# Side-chain changes in an antibody Fv against a VRR-NUC domain-containing protein

The target is a VRR-NUC domain-containing protein: MVGPQMRGCDMTRRETYIEAKVCHYAHNKGWRQRKMQFIGRRGCPDRWFMRANGELIIIEFKDPNGKLSPHQRREVNWLKDHGFNAHVVDSIEQGRAIFDEWDAEPEE

The starting Fv, numbered sequentially along each chain, is: VH: QVQLVQSGAEVKKPGASVKVSCKASGYTFLNSYINWVRQAPGQGLEWMGEITIDTGGAYYDEKFQGRVTMTRDTSISTAYMELSRLRSDDTAVYYCARVNQGSPKVIDYWGQGTTVTVSS VL: DIQMTQSPSFLSASVGDRVTITCRASQSIFSFLAWYQQKPEKAPKRLIYKASNLASGVPSRFSGSGSGTEFTLTISSLQPEDFATYYCQQYNNLPRTFGQGTKLEIK

This is the structural model for those sequences.
Amino acid sequence: MVGPQMRGCDMTRRETYIEAKVCHYAHNKGWRQRKMQFIGRRGCPDRWFMRANGELIIIEFKDPNGKLSPHQRREVNWLKDHGFNAHVVDSIEQGRAIFDEWDAEPEE
Amino acid sequence: QVQLVQSGAEVKKPGASVKVSCKASGYTFLNSYINWVRQAPGQGLEWMGEITIDTGGAYYDEKFQGRVTMTRDTSISTAYMELSRLRSDDTAVYYCARVNQGSPKVIDYWGQGTTVTVSS
Amino acid sequence: DIQMTQSPSFLSASVGDRVTITCRASQSIFSFLAWYQQKPEKAPKRLIYKASNLASGVPSRFSGSGSGTEFTLTISSLQPEDFATYYCQQYNNLPRTFGQGTKLEIK
Repeated sequence: MVGPQMRGCDMTRRETYIEAKVCHYAHNKGWRQRKMQFIGRRGCPDRWFMRANGELIIIEFKDPNGKLSPHQRREVNWLKDHGFNAHVVDSIEQGRAIFDEWDAEPEE
Repeated sequence: QVQLVQSGAEVKKPGASVKVSCKASGYTFLNSYINWVRQAPGQGLEWMGEITIDTGGAYYDEKFQGRVTMTRDTSISTAYMELSRLRSDDTAVYYCARVNQGSPKVIDYWGQGTTVTVSS
Repeated sequence: DIQMTQSPSFLSASVGDRVTITCRASQSIFSFLAWYQQKPEKAPKRLIYKASNLASGVPSRFSGSGSGTEFTLTISSLQPEDFATYYCQQYNNLPRTFGQGTKLEIK
């Protein structure tokens, strides 16, 4: 019987790759980023992007076929509903767009 | 082109409820918040609350907590504000206003306003 | 809640004047402040966001400055169409809050 140790490897690698590319992009736009671990809490979005003047973007990275756990969905939704800029990102293009839109003036 | 089009003027008696609609077009409705702001005659702007369109969750100013309900129907790109137990001092123009999700959370577009008159 | 205090409440000025309106927050809002212009019987229009960024289509005679708790809106050369009421709004915290407004009258 196939052991469980092989099941999530490819998904973890895809998620890590997306995260790395988006973090690099954000860095080039002047964002300091940190991977956060919340002791005693499950499902908190775990990548924070910070810039001067109190700017904060919070991102949970998933591979394209990944799903949020129930804990993750509750945490992301609470953040969105309480004035935080929280996102779930499952592609490099989506991640880059968040940072591009942050600095852009909306089209008239 | 971003547009927010609100329902027409309402005349209500004290104790009634009013539900104002706000139909959005020209952008991806799910990627936004809708704020509701009112203005009594001759008075300033008063923030009432904000609905997160993709979650349906809302945050209300304490002044309106218990009397206001903000909802949306994503299938028709429409947000709603319902205010219950109306009083004469709820007479105001009610605005919906968009906040784009991907930018700092600032209001960038306003609806035309809906006049609600509460009189006996 | 963050209280926003505008001054003055009323301002009368002549065409061509330099006009300054101030807005003070009860605690730091960093730079998360917007300015809106409202003409009678019209919806507000965004002038400035993030304290100093001019919104698209707004004349360059409008400018904003400040951070933390003190902010200003300046009109460098007042025009007849600038007769309006001006509001600041903080968007750092929920609930979002507006200043009381400044009515600008043209002499």

All structures here are computer models, and the effects on binding are predicted from them rather than measured.

## The heavy-chain loops and neighbouring light-chain sites

The first variant has asparagine in place of heavy-chain Gly102, which only grazes target Ile98, Glu101 and Trp102 from CDR-H3. The change is predicted to strengthen binding and is kept. Asparagine rests against Ile98 and Glu101, probably covering helix surface that glycine cannot reach.

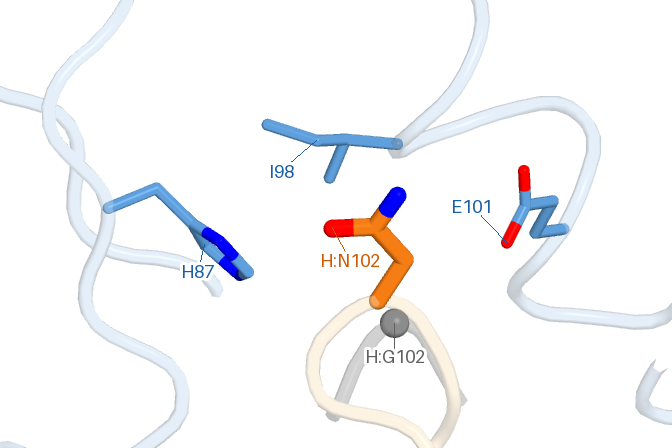
Asparagine (new side chain, orange) in place of heavy-chain Gly102 (old, gray), with target His87, Ile98 and Glu101 (blue). In every panel, a dashed line is a polar contact in that particular model; some don't hold up in repeat predictions, and the text doesn't count them.

Three heavy-chain changes follow: valine in place of Thr52, which hydrogen-bonds to target Asp81; proline in place of Ser103, which brushes target Asn85 and Glu101; and alanine in place of Val106, which has no steady contact. Predicted binding weakens greatly, and the variant is dropped. No reliable complex emerges; the missing threonine hydroxyl and a stiffened CDR-H3 are both possible causes.

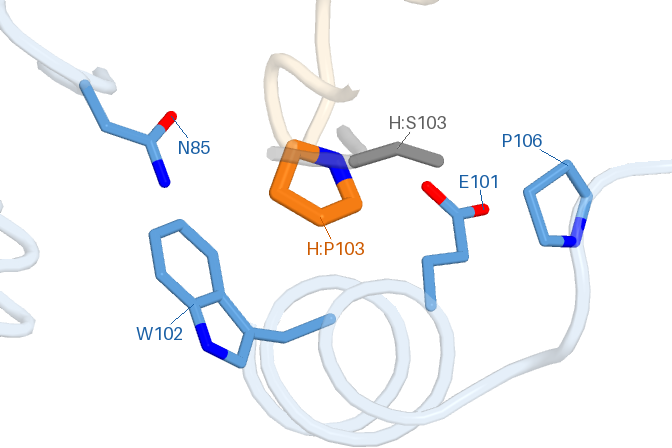
Proline in place of heavy-chain Ser103, with target Asn85, Glu101 and Trp102.

Proline in place of heavy-chain Asn102, which contacts target Ile98 and Glu101, accompanies tyrosine in place of heavy-chain Pro104, which lies against target Trp102. The pair is predicted to be harmful and is discarded. Those contacts persist, and the new proline's backbone hydrogen-bonds to target His87, so contacts do not explain the loss.

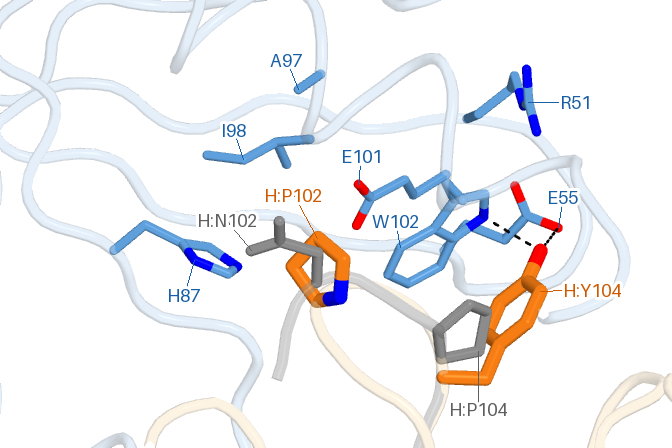
Proline and tyrosine in place of heavy-chain Asn102 and Pro104, with target His87, Ile98, Glu101 and Trp102.

Next come serine in place of heavy-chain Thr55, which touches target Asn77 and hydrogen-bonds to Asp81, and phenylalanine in place of light-chain Lys50, which forms salt bridges with target Glu55 and Asp103 near Arg51. Predicted to be strongly deleterious, they are not kept. The binding geometry is uncertain, but losing the lysine's charge or the threonine's methyl group could be responsible.

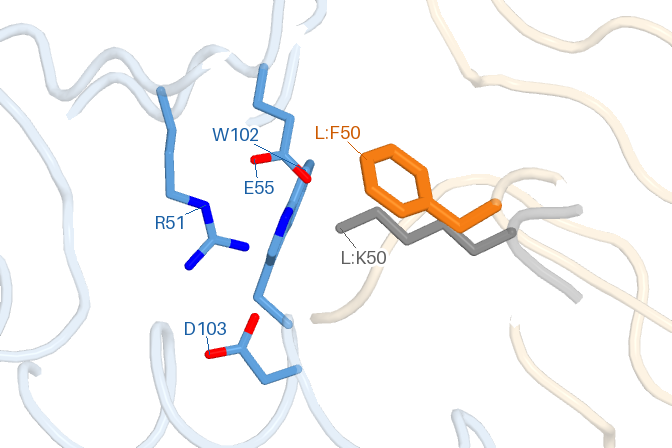
Phenylalanine in place of light-chain Lys50, with target Arg51, Glu55 and Asp103.

Histidine goes in place of both heavy-chain Thr52, a hydrogen-bond partner of target Asp81, and heavy-chain Tyr109, which lies against target Glu108. This variant is predicted to weaken binding sharply and is dropped. It cannot be placed reliably on the target, perhaps because a ring fits poorly where the small threonine sat.

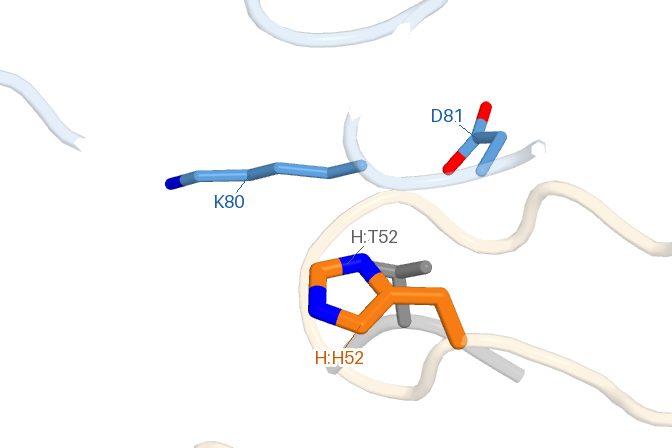
Histidine in place of heavy-chain Thr52, with target Lys80 and Asp81.

Another variant has serine in place of heavy-chain Tyr33, phenylalanine in place of heavy-chain Asn102 and isoleucine in place of light-chain Asn93. Tyr33 grazes target Lys80 and Phe84, Asn102 contacts target Ile98 and Glu101, and Asn93 has no steady partner. The combination is predicted to be harmful and is set aside. Phenylalanine preserves the packing, while serine and isoleucine make no lasting contact, so the missing tyrosine ring is a plausible cause.

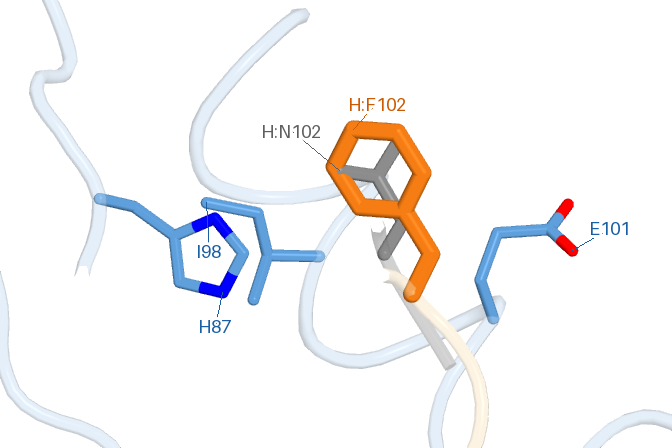
Phenylalanine in place of heavy-chain Asn102, with target His87, Ile98 and Glu101.

## Aromatic contacts across both chains

Histidine in place of heavy-chain Tyr33, glutamine in place of heavy-chain Tyr109 and tyrosine in place of light-chain Phe30 are tried together. On the target, Tyr33 brushes Lys80 and Phe84, Tyr109 contacts Glu108, and Phe30 covers Asn53 and Gly54. Binding is predicted to weaken, and none is kept. Histidine hydrogen-bonds to the Lys80 backbone and the new tyrosine preserves the packing, but glutamine only skims Glu108. Light-chain Tyr49 also loses a bond to the target Glu105 backbone; these losses may outweigh the gain.

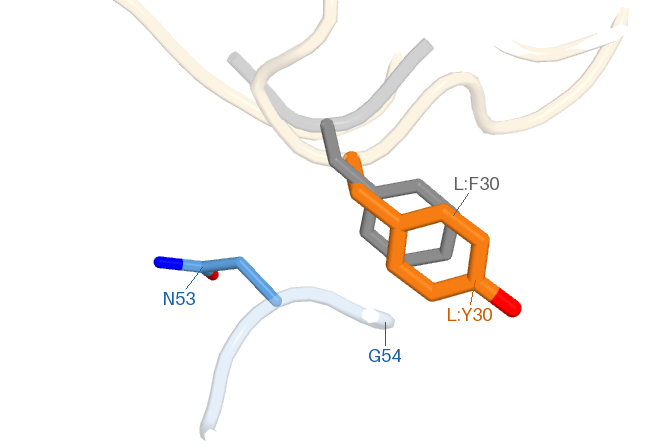
Tyrosine in place of light-chain Phe30, with target Asn53 and Gly54.

A single change puts serine in place of light-chain Tyr49, a framework residue that lies against target Glu105 and hydrogen-bonds to its backbone. It is predicted to be neutral, and the best design so far stands. Serine scarcely reaches Glu105, but a bond from heavy-chain Tyr109 to the target Glu107 backbone may compensate.

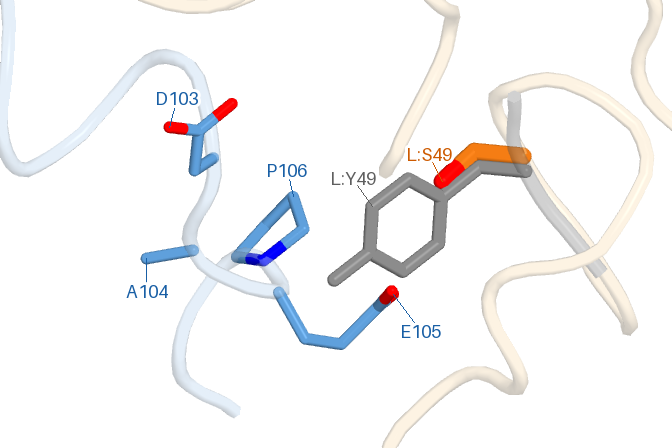
Serine in place of light-chain Tyr49, with target Glu105 and Pro106.

Glutamine in place of heavy-chain Tyr33, which lightly touches target Lys80 and Phe84, is predicted to be deleterious and is dropped. Glutamine grazes only Lys80. Heavy-chain Lys105 loses its bond to the Phe84 backbone, and light-chain Leu94 leaves target Gly83, suggesting that the tyrosine supports neighbouring contacts.

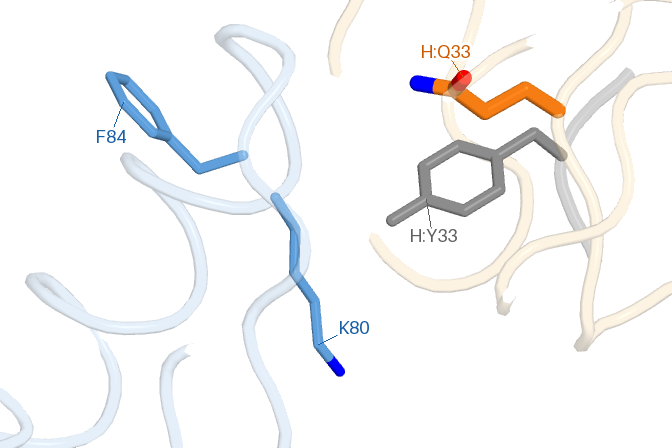
Glutamine in place of heavy-chain Tyr33, with target Lys80 and Phe84.

## CDR-H3 and the surrounding loops

The heavy chain next receives threonine in place of Leu30, which has no steady contact; valine in place of Thr52, which bonds to target Asp81; and glutamate in place of Pro104, which contacts target Trp102. The set is predicted to be very harmful and is discarded. No dependable complex results. Valine's lack of a hydroxyl, or added negative charge near the target's acidic end, may be responsible.

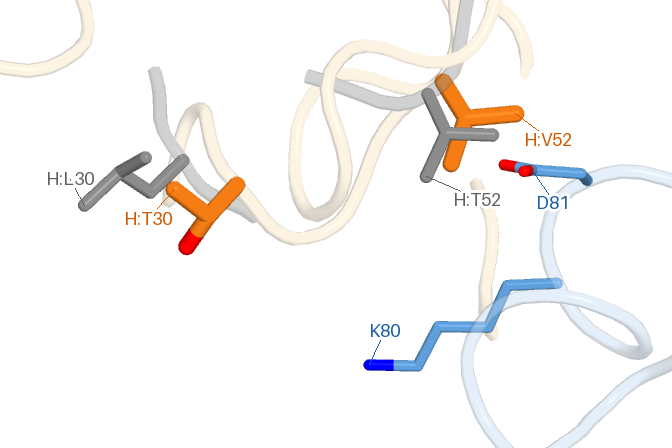
Valine and threonine in place of heavy-chain Thr52 and Leu30, with target Lys80 and Asp81.

Arginine in place of heavy-chain Ser103, which brushes target Asn85 and Glu101, is paired with asparagine in place of light-chain Ser31, which has no steady partner. The pair is predicted to be beneficial and is carried forward. Arginine lies along target Glu101 and Pro106 and hydrogen-bonds to the Glu101 and Ala104 backbones, while asparagine meets target Asn53. A long, positive side chain plausibly suits this acidic stretch, though either change could supply the gain.

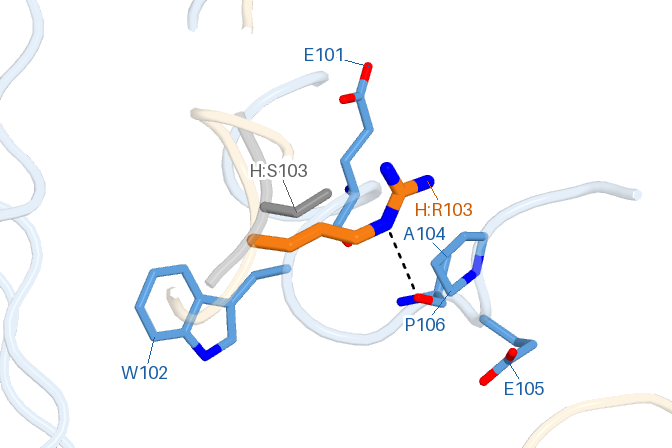
Arginine in place of heavy-chain Ser103, with target Glu101, Ala104 and Pro106.

Glycine in place of heavy-chain Arg103, which bonds to the target backbone, comes with threonine in place of heavy-chain Pro104, which contacts target Trp102. Predicted binding weakens, and the variant is dropped. Threonine still meets Trp102, but glycine makes only glancing contacts, and heavy-chain Asn102 loses its packing against target Ile98 and a hydrogen bond to Glu101. Arginine may therefore help position the loop.

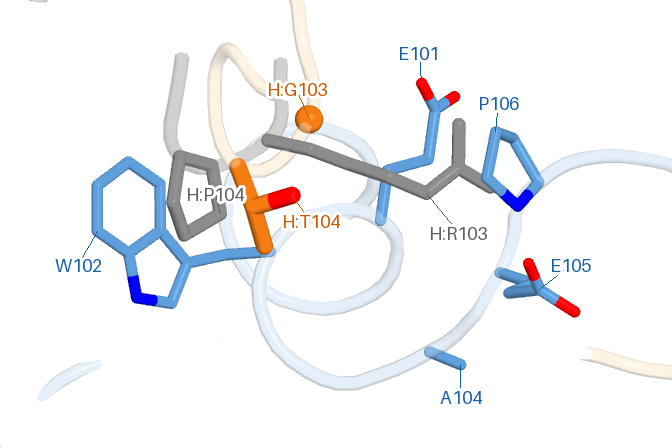
Glycine and threonine in place of heavy-chain Arg103 and Pro104, with target Glu101, Trp102 and Pro106.

The next variant has glutamate in place of heavy-chain Asp54, tyrosine in place of heavy-chain Pro104 and histidine in place of light-chain Tyr49. The originals respectively form a salt bridge with target Lys80, contact Trp102 and hydrogen-bond to Glu105. The changes are predicted to be severely deleterious and are rejected. Without a trustworthy complex the cause is unclear, although both variants with tyrosine at heavy-chain 104 fare poorly.

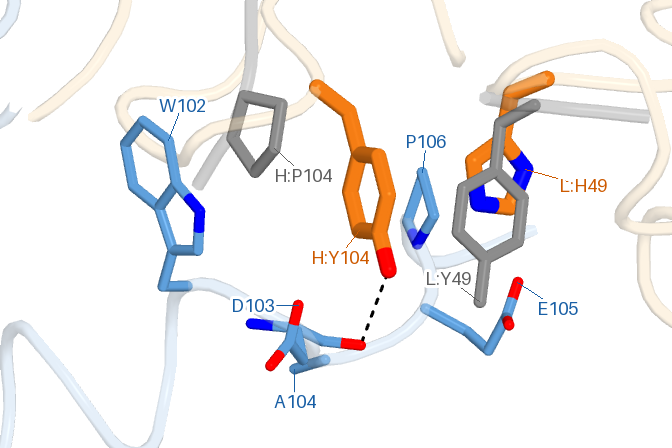
Tyrosine in place of heavy-chain Pro104 and histidine in place of light-chain Tyr49, with target Trp102 and Glu105.

Serine goes in place of heavy-chain Arg103, which engages target Glu101, Ala104 and Pro106, and glutamate in place of heavy-chain Pro104, which touches target Trp102. Binding is predicted to weaken greatly, so neither is kept. The modelled arrangement is unreliable; exchanging positive for negative charge probably repels the acidic segment.

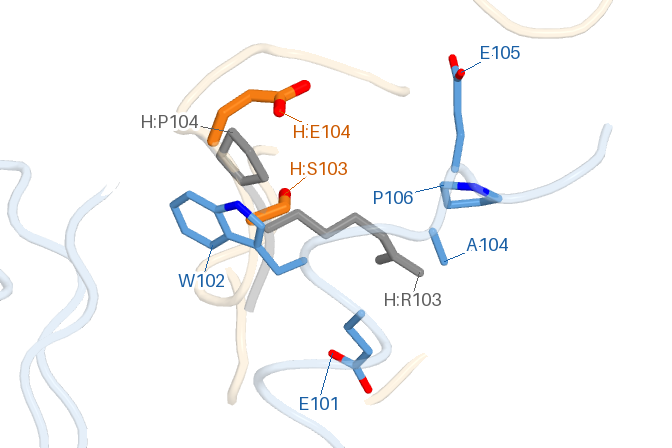
Serine and glutamate in place of heavy-chain Arg103 and Pro104, with target Glu101, Trp102 and Glu105.

Glutamate in place of heavy-chain Asn102 and lysine in place of heavy-chain Arg103 alter two residues that touch and hydrogen-bond to target Glu101. The pair is predicted to be very harmful and is discarded. No convincing complex forms. Glutamate may repel Glu101, and lysine may not reproduce arginine's hydrogen bonds.

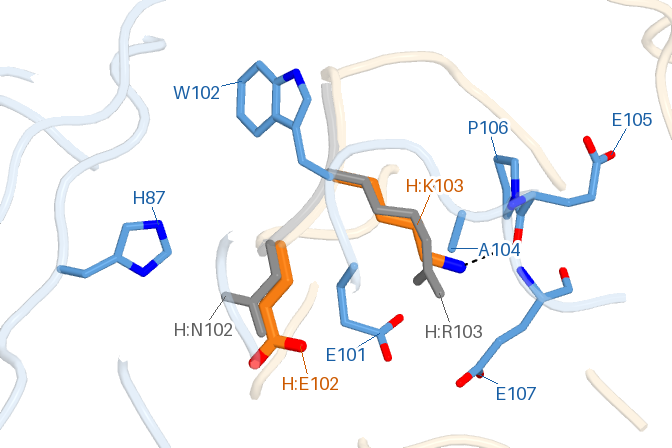
Glutamate and lysine in place of heavy-chain Asn102 and Arg103, with target His87, Glu101 and Glu105.

Phenylalanine in place of heavy-chain Asn102, which contacts target Ile98 and Glu101, now accompanies methionine in place of light-chain Phe32, which covers target Gly54 and Glu55. Predicted to be helpful, this variant becomes the best design so far. Phenylalanine extends the packing to target His87, heavy-chain Asn100 gains a bond to Glu101, and methionine only brushes target Asn53 and Glu55. The ring's broader surface may help, and its earlier setback may reflect the accompanying changes, but no variant isolates it.

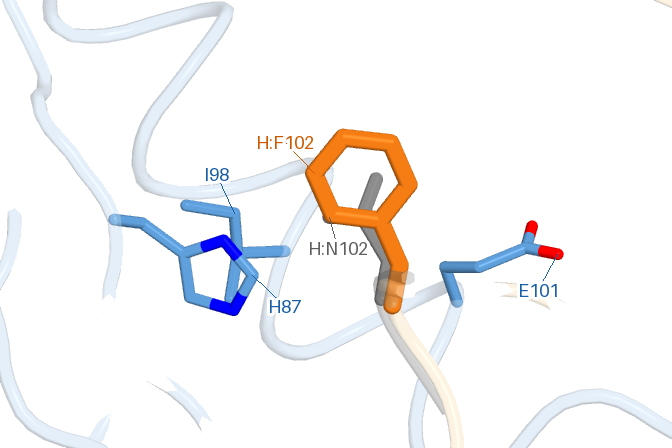
Phenylalanine in place of heavy-chain Asn102, with target His87, Ile98 and Glu101.

Asparagine in place of heavy-chain Thr52, which bonds to target Asp81, is combined with threonine in place of light-chain Phe30, which covers target Asn53 and Gly54. Predicted binding weakens sharply, and both are dropped. The Asp81 bond survives, but the Gly54 contact is lost, as are heavy-chain Thr55's packing against target Lys80 and heavy-chain Asn100's bond to target Glu101. Shape seems to matter alongside hydrogen bonding.

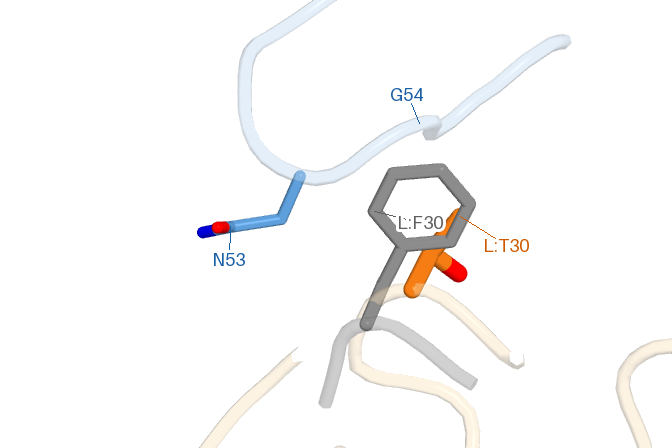
Threonine in place of light-chain Phe30, with target Asn53 and Gly54.

Isoleucine goes in place of both heavy-chain Val99 and Pro104, with asparagine in place of light-chain Ala55. Of these, only Pro104 has a steady contact, with target Trp102. The combination is predicted to strengthen binding and is kept. Ile104 spans target Trp102 and Pro106, Asn55 skims target Glu105 to Glu107, and Ile99 has no lasting partner. Heavy-chain Arg98 gains a salt bridge with Glu107, and heavy-chain Val106 meets Pro106. Wider hydrophobic packing may contribute, though the changes cannot be separated.

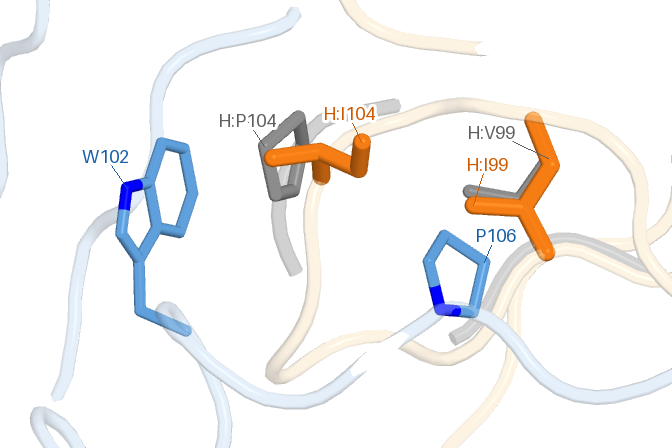
Isoleucine in place of heavy-chain Val99 and Pro104, with target Trp102 and Pro106.

## The whole interface

The best design overall carries heavy-chain Ile99, Phe102, Arg103 and Ile104, and light-chain Asn31, Met32 and Asn55. It is predicted to bind far more strongly than the starting Fv, through a confidently modelled interface.

Its sequence is: VH: QVQLVQSGAEVKKPGASVKVSCKASGYTFLNSYINWVRQAPGQGLEWMGEITIDTGGAYYDEKFQGRVTMTRDTSISTAYMELSRLRSDDTAVYYCARINQFRIKVIDYWGQGTTVTVSS VL: DIQMTQSPSFLSASVGDRVTITCRASQSIFNMLAWYQQKPEKAPKRLIYKASNLNSGVPSRFSGSGSGTEFTLTISSLQPEDFATYYCQQYNNLPRTFGQGTKLEIK

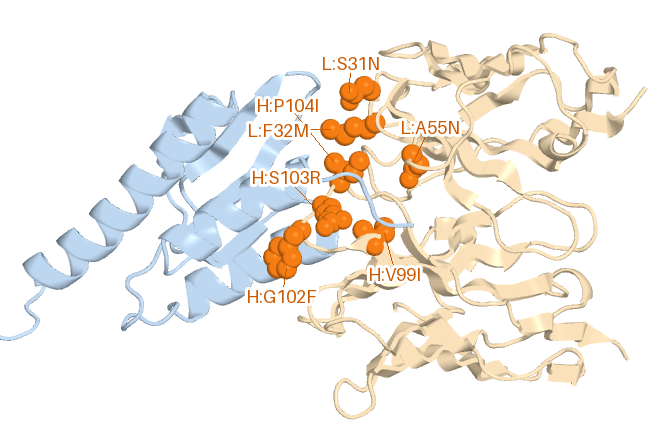
The final complex, with the target pale blue, the binder pale orange and side chains that differ from the start as orange spheres.

Against the target's acidic end, the predictions favor a CDR-H3 that combines packing with positive charge: phenylalanine at heavy-chain 102 against target His87 and Glu101, arginine at 103 reaching Glu101 and nearby backbone, and isoleucine at 104 against target Trp102 and Pro106. At target Lys80 and Asp81, they favor keeping the heavy chain's aromatic Tyr33, acidic Asp54 and small, hydroxyl-bearing Thr52 and Thr55. In the light chain, they favor Phe30 over target Asn53 and Gly54, and positive Lys50 opposite target Glu55.

The predictions disfavor replacing heavy-chain Tyr33 or Thr52, and placing glutamate at heavy-chain 102 or 104 or tyrosine at 104. Apart from Tyr33, these preferences rest on changes made in combination, so each remains an inference.